# Fitting a nanobody to an acidic helical site on a SiaC family protein

The target, a bacterial SiaC family regulatory phosphoprotein domain-containing protein, presents helices on which nonpolar side chains lie beside aspartates and glutamates. The chemical problem is that the former are easily buried, while the latter give up their water only at a price. All structures and outcomes here are computed from models of the interface, not measured.

Target sequence: MENIKIEATDRSPEIDFDFANNKFNLRGESYPEDVTAFYGPVVAKLEEHLGNQDGAAIAFNFELIYFNSSSAKILMGLFDLLDDTADDGNEVTITWAYEEEDDNMQELGEEFGEDLENAKFVLKEIAT

Starting nanobody: EVQLVESGGGVVQPGRSLRLSCAASGFIGLFTYMHWVRQAPGKGLEWIGNIRSGGKTRYNPSLKSLVTISRDDSTNTLYLQMNSLRAEDTAIYYCARSPISVRRGDLGGFDSWGKGTLVTVSS

In silico complex, binder last:
Amino acid sequence: MENIKIEATDRSPEIDFDFANNKFNLRGESYPEDVTAFYGPVVAKLEEHLGNQDGAAIAFNFELIYFNSSSAKILMGLFDLLDDTADDGNEVTITWAYEEEDDNMQELGEEFGEDLENAKFVLKEIAT
Amino acid sequence: EVQLVESGGGVVQPGRSLRLSCAASGFIGLFTYMHWVRQAPGKGLEWIGNIRSGGKTRYNPSLKSLVTISRDDSTNTLYLQMNSLRAEDTAIYYCARSPISVRRGDLGGFDSWGKGTLVTVSS
Repeated sequence: MENIKIEATDRSPEIDFDFANNKFNLRGESYPEDVTAFYGPVVAKLEEHLGNQDGAAIAFNFELIYFNSSSAKILMGLFDLLDDTADDGNEVTITWAYEEEDDNMQELGEEFGEDLENAKFVLKEIAT
Repeated sequence: EVQLVESGGGVVQPGRSLRLSCAASGFIGLFTYMHWVRQAPGKGLEWIGNIRSGGKTRYNPSLKSLVTISRDDSTNTLYLQMNSLRAEDTAIYYCARSPISVRRGDLGGFDSWGKGTLVTVSS
């Protein structure tokens, strides 16, 4: 599957999906005008790829500064998809990176990670 | 709104196979899971399995050897193939949707249901 690289904008995050190495990154701010139009194509490819993994090591890194409520629904779906992928016998690590002293972003990551049953969840403070 | 319509039920002899269909229309959404659930007479709901966007399937372990779930994305149709049917497979069979993974018995996560199709396994 071809890798996906989408440059960040003021309203949408950088997406860097390296399917060959199972390394996935979502970085920046997320409040796109049409959340389904922005995320739909990349989620579809991710779902297809992850459904074909068996015994794989998978790393997904979230490094978000801000996101709105429509993006939060996408993030909830991504966490569920990754946890489901771990339940399938893959070793899935979700990293939530947040800036030093951003207590709100740290707390939001903890909330998304709270319901995980199978994937590993790692909080990562980054220096500003 | 999603609308789900099951078909393909009826009377079938033990040992035979049957394929049920579920036609889905309306907004499906991202991260959608489609499920088959059944209810035998006088019993509670039993989750059979699901299929998510991208085609990955999961099954109730007690039914895994007897059923296959598949999907035709071009027609938005979900299928349940049942083999070697037994009298205890007599039930109303429902199609359902969830926005998140719902496994094994947590039926509270379903936000759309079909009306069901009756399967009767009888000599």

Every edit is on the binder, and each mutant is built from and compared with the incumbent, the best design so far.

## CDR1 and the nonpolar patch

With L30Y+F31K+R103N, predicted affinity falls far below the incumbent's. In the start, binder L30 rests on target G40, and binder F31 lies against target V43, I74, G77, L78 and L81. The mutant has no reliable pose. Burying a lysine in that patch is probably costly, though the three edits cannot be separated.

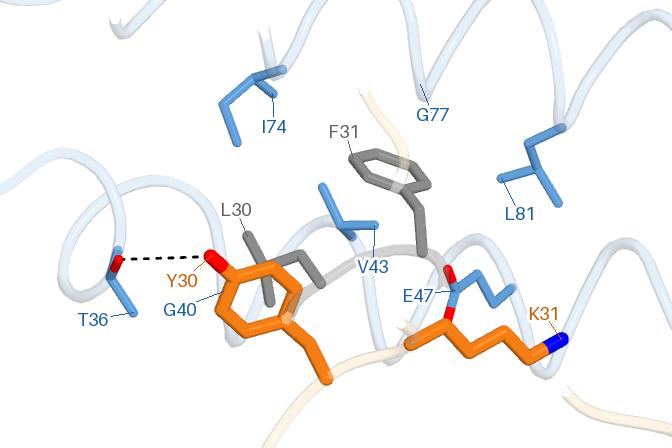
F31K and L30Y near target G40, V43 and I74, with old side chains gray, new ones orange and target residues blue. Dashes in these pictures mark polar contacts in a single prediction; the discussion ignores those that don't recur across predictions.

Predicted affinity after F31N+R103K is greatly reduced, and the binder cannot be placed with confidence. Binder R103 only grazes the target and lysine keeps its charge, so suspicion falls on trading the phenyl ring for a small polar amide.

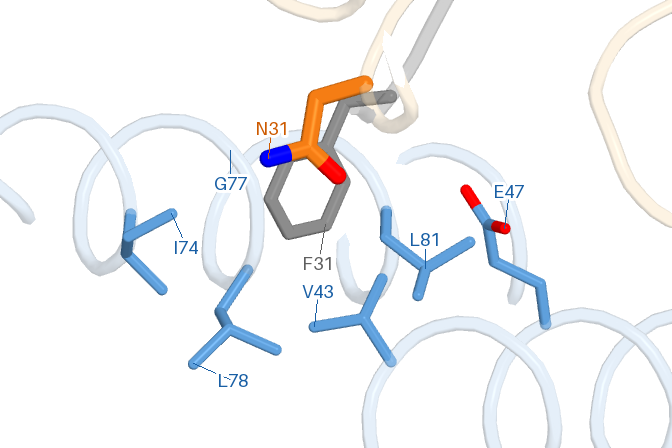
F31N laid onto the incumbent's pose, near target V43, I74 and L81.

For F31D+S53H, binding is expected to deteriorate sharply. No dependable complex emerges. Binder S53 merely brushes target E47, whereas aspartate at 31 would put a carboxylate on nonpolar surface near that same acid, a plausible double penalty.

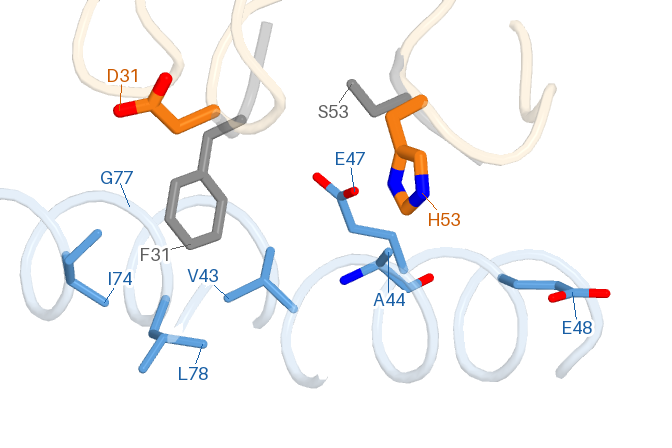
F31D and S53H laid onto the incumbent's pose, near target V43, E47 and I74.

The computed verdict on F31I+R52H+R58N is a severely impaired binder, its pose unresolved. Isoleucine is nonpolar but lacks the ring's reach. The other edits remove the salt bridges from binder R52 to target D84 and from binder R58 to target D84, D87 and D88, so either loop could be responsible.

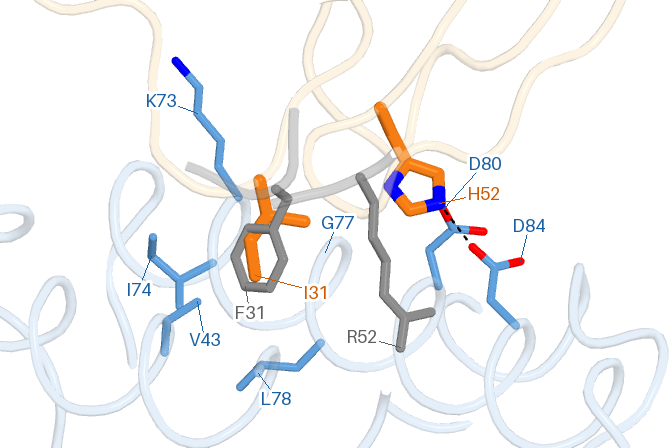
F31I and R52H with target V43, I74, D80 and D84.

Carrying F31Y+R58Y, the binder is predicted to underperform the incumbent by a wide margin. Tyrosine keeps the ring at 31, but its hydroxyl may lack room or a partner. The salt bridges of binder R58 also go, and without a trustworthy pose the cause stays open.

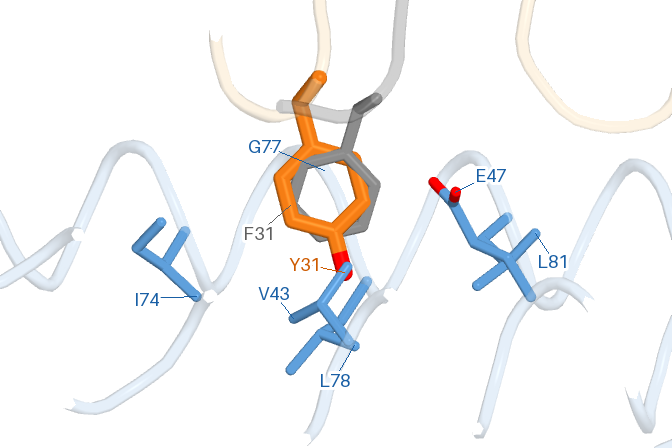
F31Y with target V43, I74, L78 and L81.

With F31Q+S53R, modelled affinity drops steeply and the docking is uncertain. Arginine at 53 could in principle pair with target E47, but any such benefit appears too small to offset a polar glutamine on the nonpolar patch.

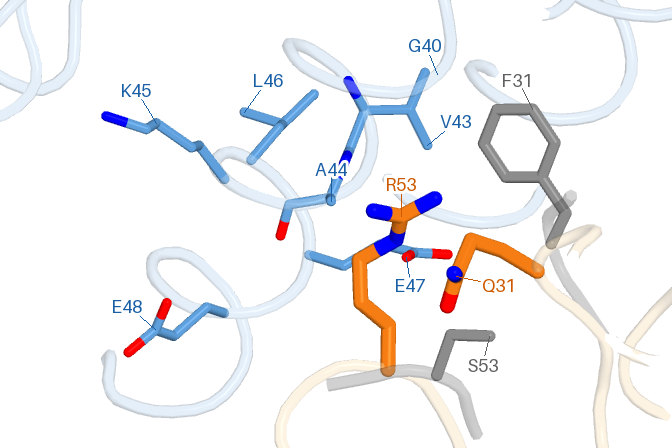
F31Q and S53R laid onto the incumbent's pose, near target V43, E47 and E48.

## The aspartate row and its flanks

Predicted affinity after L30E+K56L is much reduced, again with no credible pose. Glutamate brings charge to where binder L30 meets target G40, and leucine cannot keep the salt bridge from binder K56 to target D88. Both make the binder less positive toward an acidic surface, which may contribute.

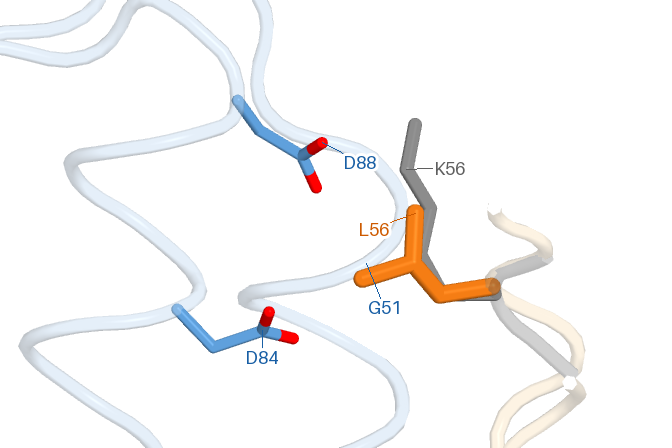
K56L laid onto the incumbent's pose, near target G51, D84 and D88.

For Y33N+I100F, predicted binding deteriorates. Binder Y33 hydrogen-bonds to target D80 and D84, whereas the shorter asparagine finds no lasting partner. Phenylalanine at 100 lies on target D80 as isoleucine does, so its bulk seems to buy nothing. A new hydrogen bond from binder S53 to target E47 does not rescue the mutant.

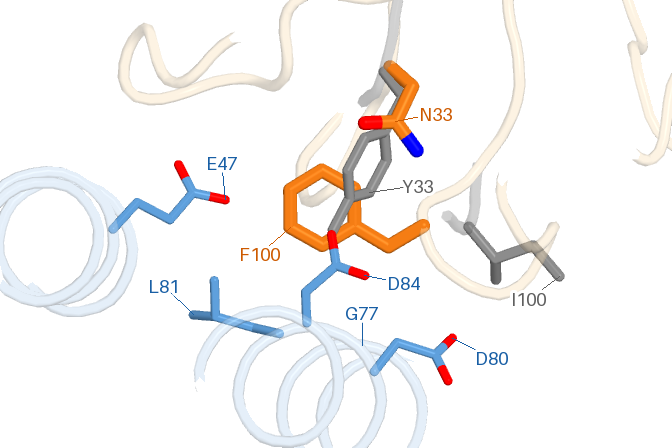
I100F and Y33N with target D80, L81 and D84.

The computed verdict on R52K+R58Y is an improved binder, which becomes the incumbent. Binder K52 gives up arginine's packing on target L81 but bridges both D84 and D88, while binder Y58 retains none of its predecessor's contacts. The gain may come from resettling: the backbone of binder F31 now hydrogen-bonds to target E47, binder Y33 leans on target D84, and binder K56 reaches the backbone of target Q53.

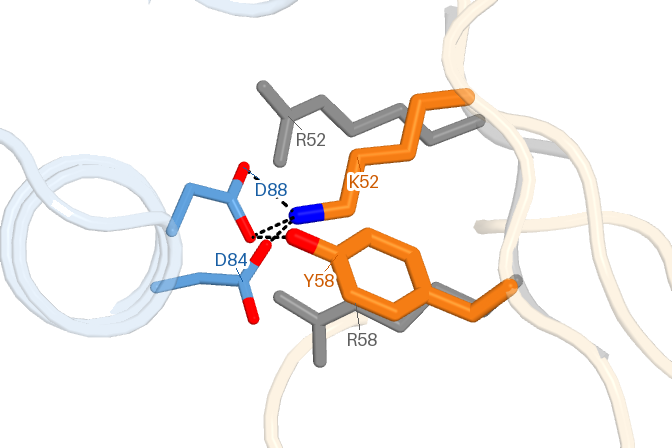
R52K and R58Y near target D84 and D88, with the old binder laid onto the new pose.

With F31Y+T32I included, the binder is expected to fall far short of the incumbent, and it finds no convincing pose. Binder T32 hardly meets target E47. A second failure with tyrosine at 31, in different company, suggests that the patch does not accept the hydroxyl.

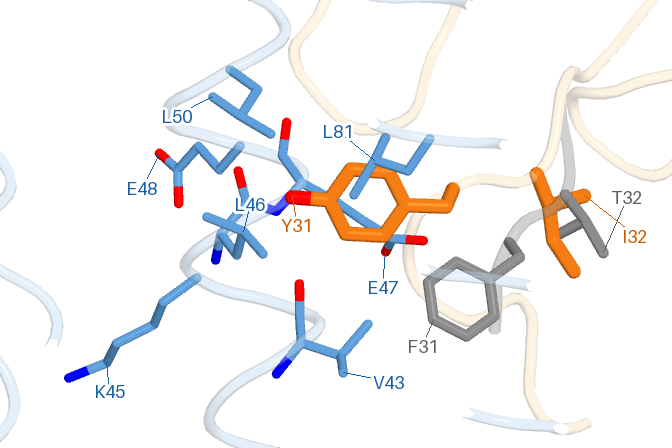
F31Y and T32I laid onto the incumbent's pose, near target V43, E47 and L81.

With Y33A+K52N, predicted affinity decreases. Neither new residue holds the target, so D84 loses both a tyrosine hydrogen bond and a lysine salt bridge, and D88 loses that lysine too. Binder R104 also releases target D87. The acids are probably left with too little compensating charge.

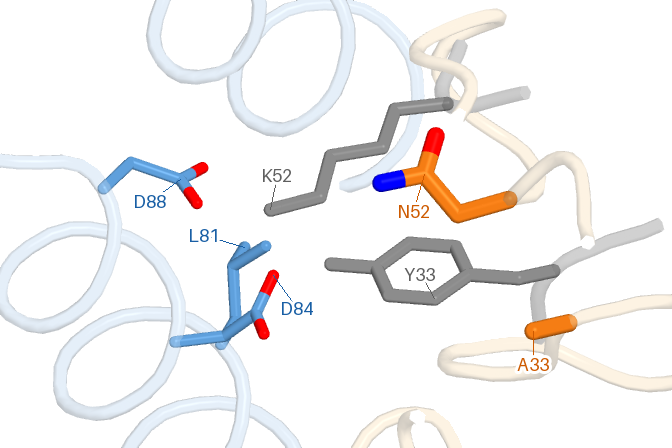
K52N and Y33A with target L81, D84 and D88.

## The three loops around target D80 to D88

Predicted affinity after K52R+S101R is improved, and both edits carry forward. Binder S101 only skims target D80, but arginine lies against it and forms salt bridges with D80 and the loop residue D115. The restored binder R52 bridges target D84 without reaching D88. The new CDR3 charge pairs are the likelier source of the gain, although neither edit is tested alone.

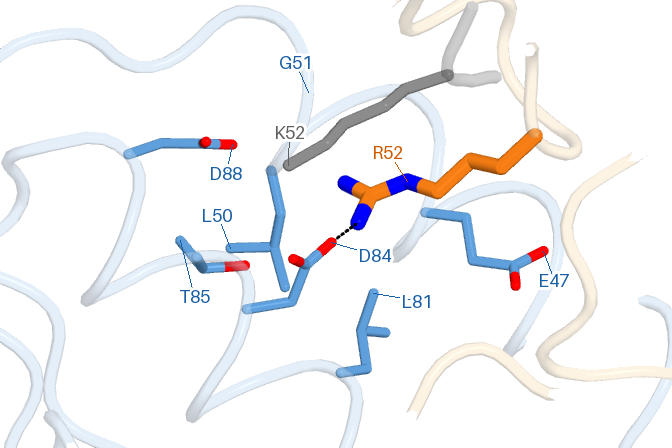
K52R with target L81, D84, T85 and D88.

For Y33H+I100V, binding is expected to weaken. Histidine keeps the hydrogen bond to target D84 but not the packing, and valine, one carbon smaller than isoleucine, no longer reaches target L81. Binder R101 also loses target D115. Together these changes suggest a looser fit.

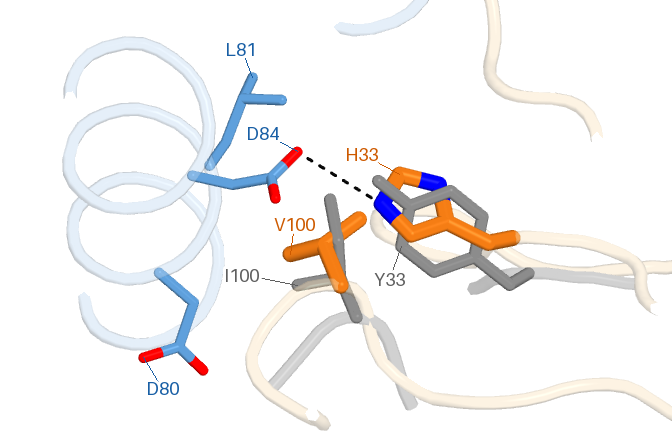
I100V and Y33H with target D80, L81 and D84.

The computed verdict on R52N+G54A is a greatly impaired binder. Alanine adds packing on target E48, but asparagine forfeits the salt bridge to target D84, and binder R101 again parts from target D115. As with the earlier asparagine and histidine, this fits a need for a long cationic side chain at 52.

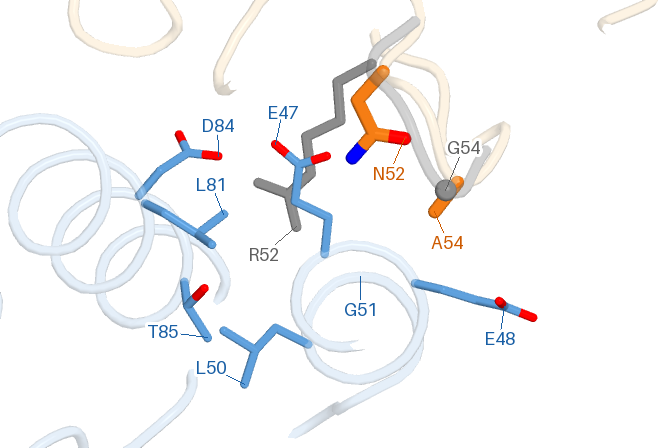
R52N and G54A with target E48, L81 and D84.

Carrying K56L+Y58R+R103K, the binder is predicted to trail the incumbent. Leucine keeps the contact with target G51, and arginine at 58 replaces tyrosine's hydrogen bond and packing on target D88 with a salt bridge. Binder position 103 switches from target D84 and D87 to E117, and binder I100 lifts off target D84. These exchanges point to no clear culprit.

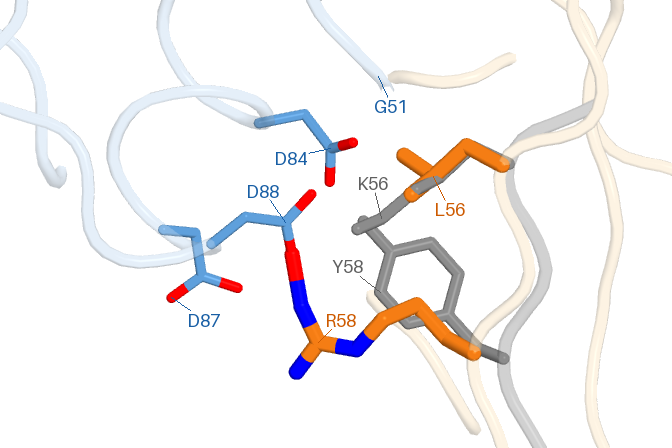
Y58R and K56L with target G51, D84, D87 and D88.

With L30K+Y33L+Y58F, modelled affinity decreases sharply and no reliable pose remains. The edits remove the tyrosine hydroxyls facing target D84 and D88 and put a charge beside target G40. Both charges at binder position 30 have now accompanied large losses, hinting that it prefers to be nonpolar.

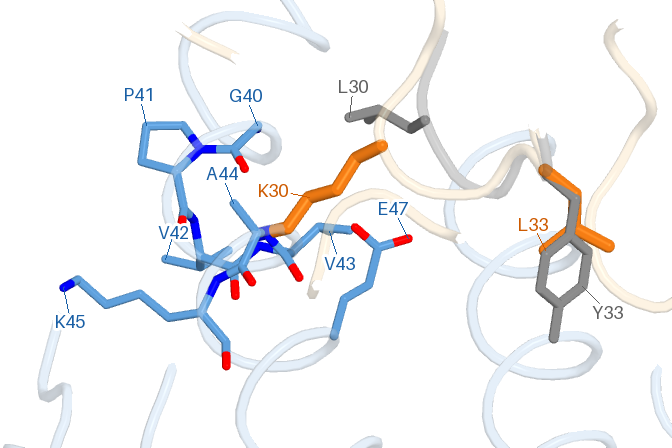
L30K and Y33L laid onto the incumbent's pose, near target G40, V43 and E47.

Predicted affinity after Y33A+K56L+Y58R is improved, making this mutant the incumbent. Alanine abandons target D84, but binder R58 now hydrogen-bonds to that residue's backbone and bridges both D84 and D88, with binder L56 resting on D88. Binder R52 adds packing on target L81 and a hydrogen bond to T85, and binder L30 reaches target V43. Removing the ring at 33 may let the arginines settle closer. However, the earlier mutant with K56L+Y58R differs at both 33 and 103, so alanine cannot take sole credit.

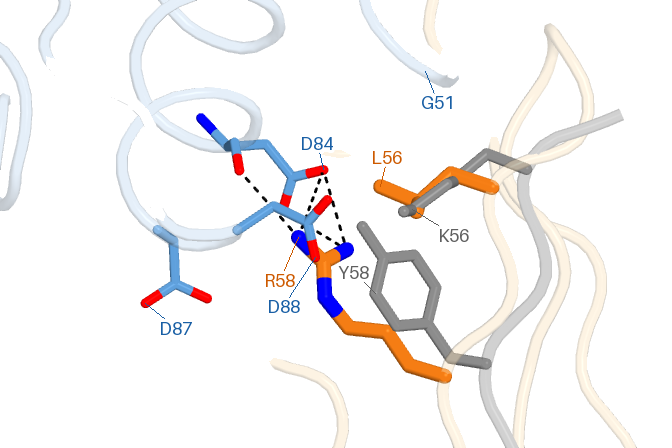
Y58R and K56L beside target G51, D84, D87 and D88.

## The whole interface

This last incumbent is the best overall, with a confidently modelled interface and predicted binding far better than the start's. Its net edits are Y33A+K56L+S101R, since positions 52 and 58 have returned to arginine.

Final nanobody: EVQLVESGGGVVQPGRSLRLSCAASGFIGLFTAMHWVRQAPGKGLEWIGNIRSGGLTRYNPSLKSLVTISRDDSTNTLYLQMNSLRAEDTAIYYCARSPIRVRRGDLGGFDSWGKGTLVTVSS

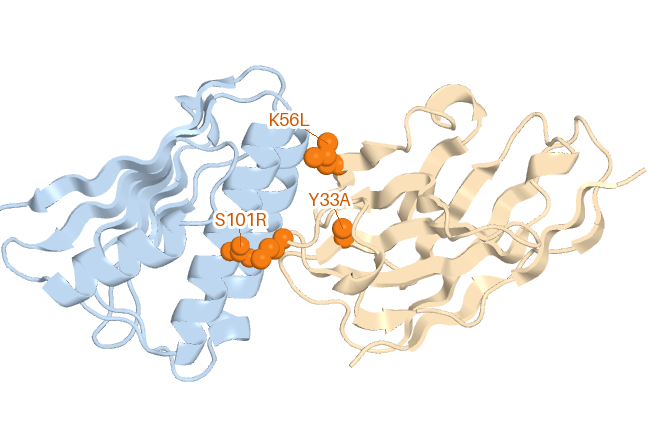
The final complex, with the target pale blue, the binder pale orange and side chains that differ from the start as orange spheres.

The predictions favor a nonpolar anchor in CDR1: phenylalanine at 31 on target V43, I74, G77, L78 and L81, with leucine at 30 on target G40 and V43. In CDR3, isoleucine at 100 covers target D80, L81 and D84.

Around this core they favor long, positive side chains. Binder R52 and R58 share target D84, with R58 also engaging D88, while binder R101 pairs with target D80 and D115, R103 with target E117, and R104 with target D87. Binder positions 33, 56 and 58 depend on their neighbors, since the same edits there appear in both better and worse mutants.

The predictions argue against replacing binder F31, even with tyrosine or isoleucine, against charge at 30, and against a short neutral residue at 52, though each of these lessons rests on edits made in combination.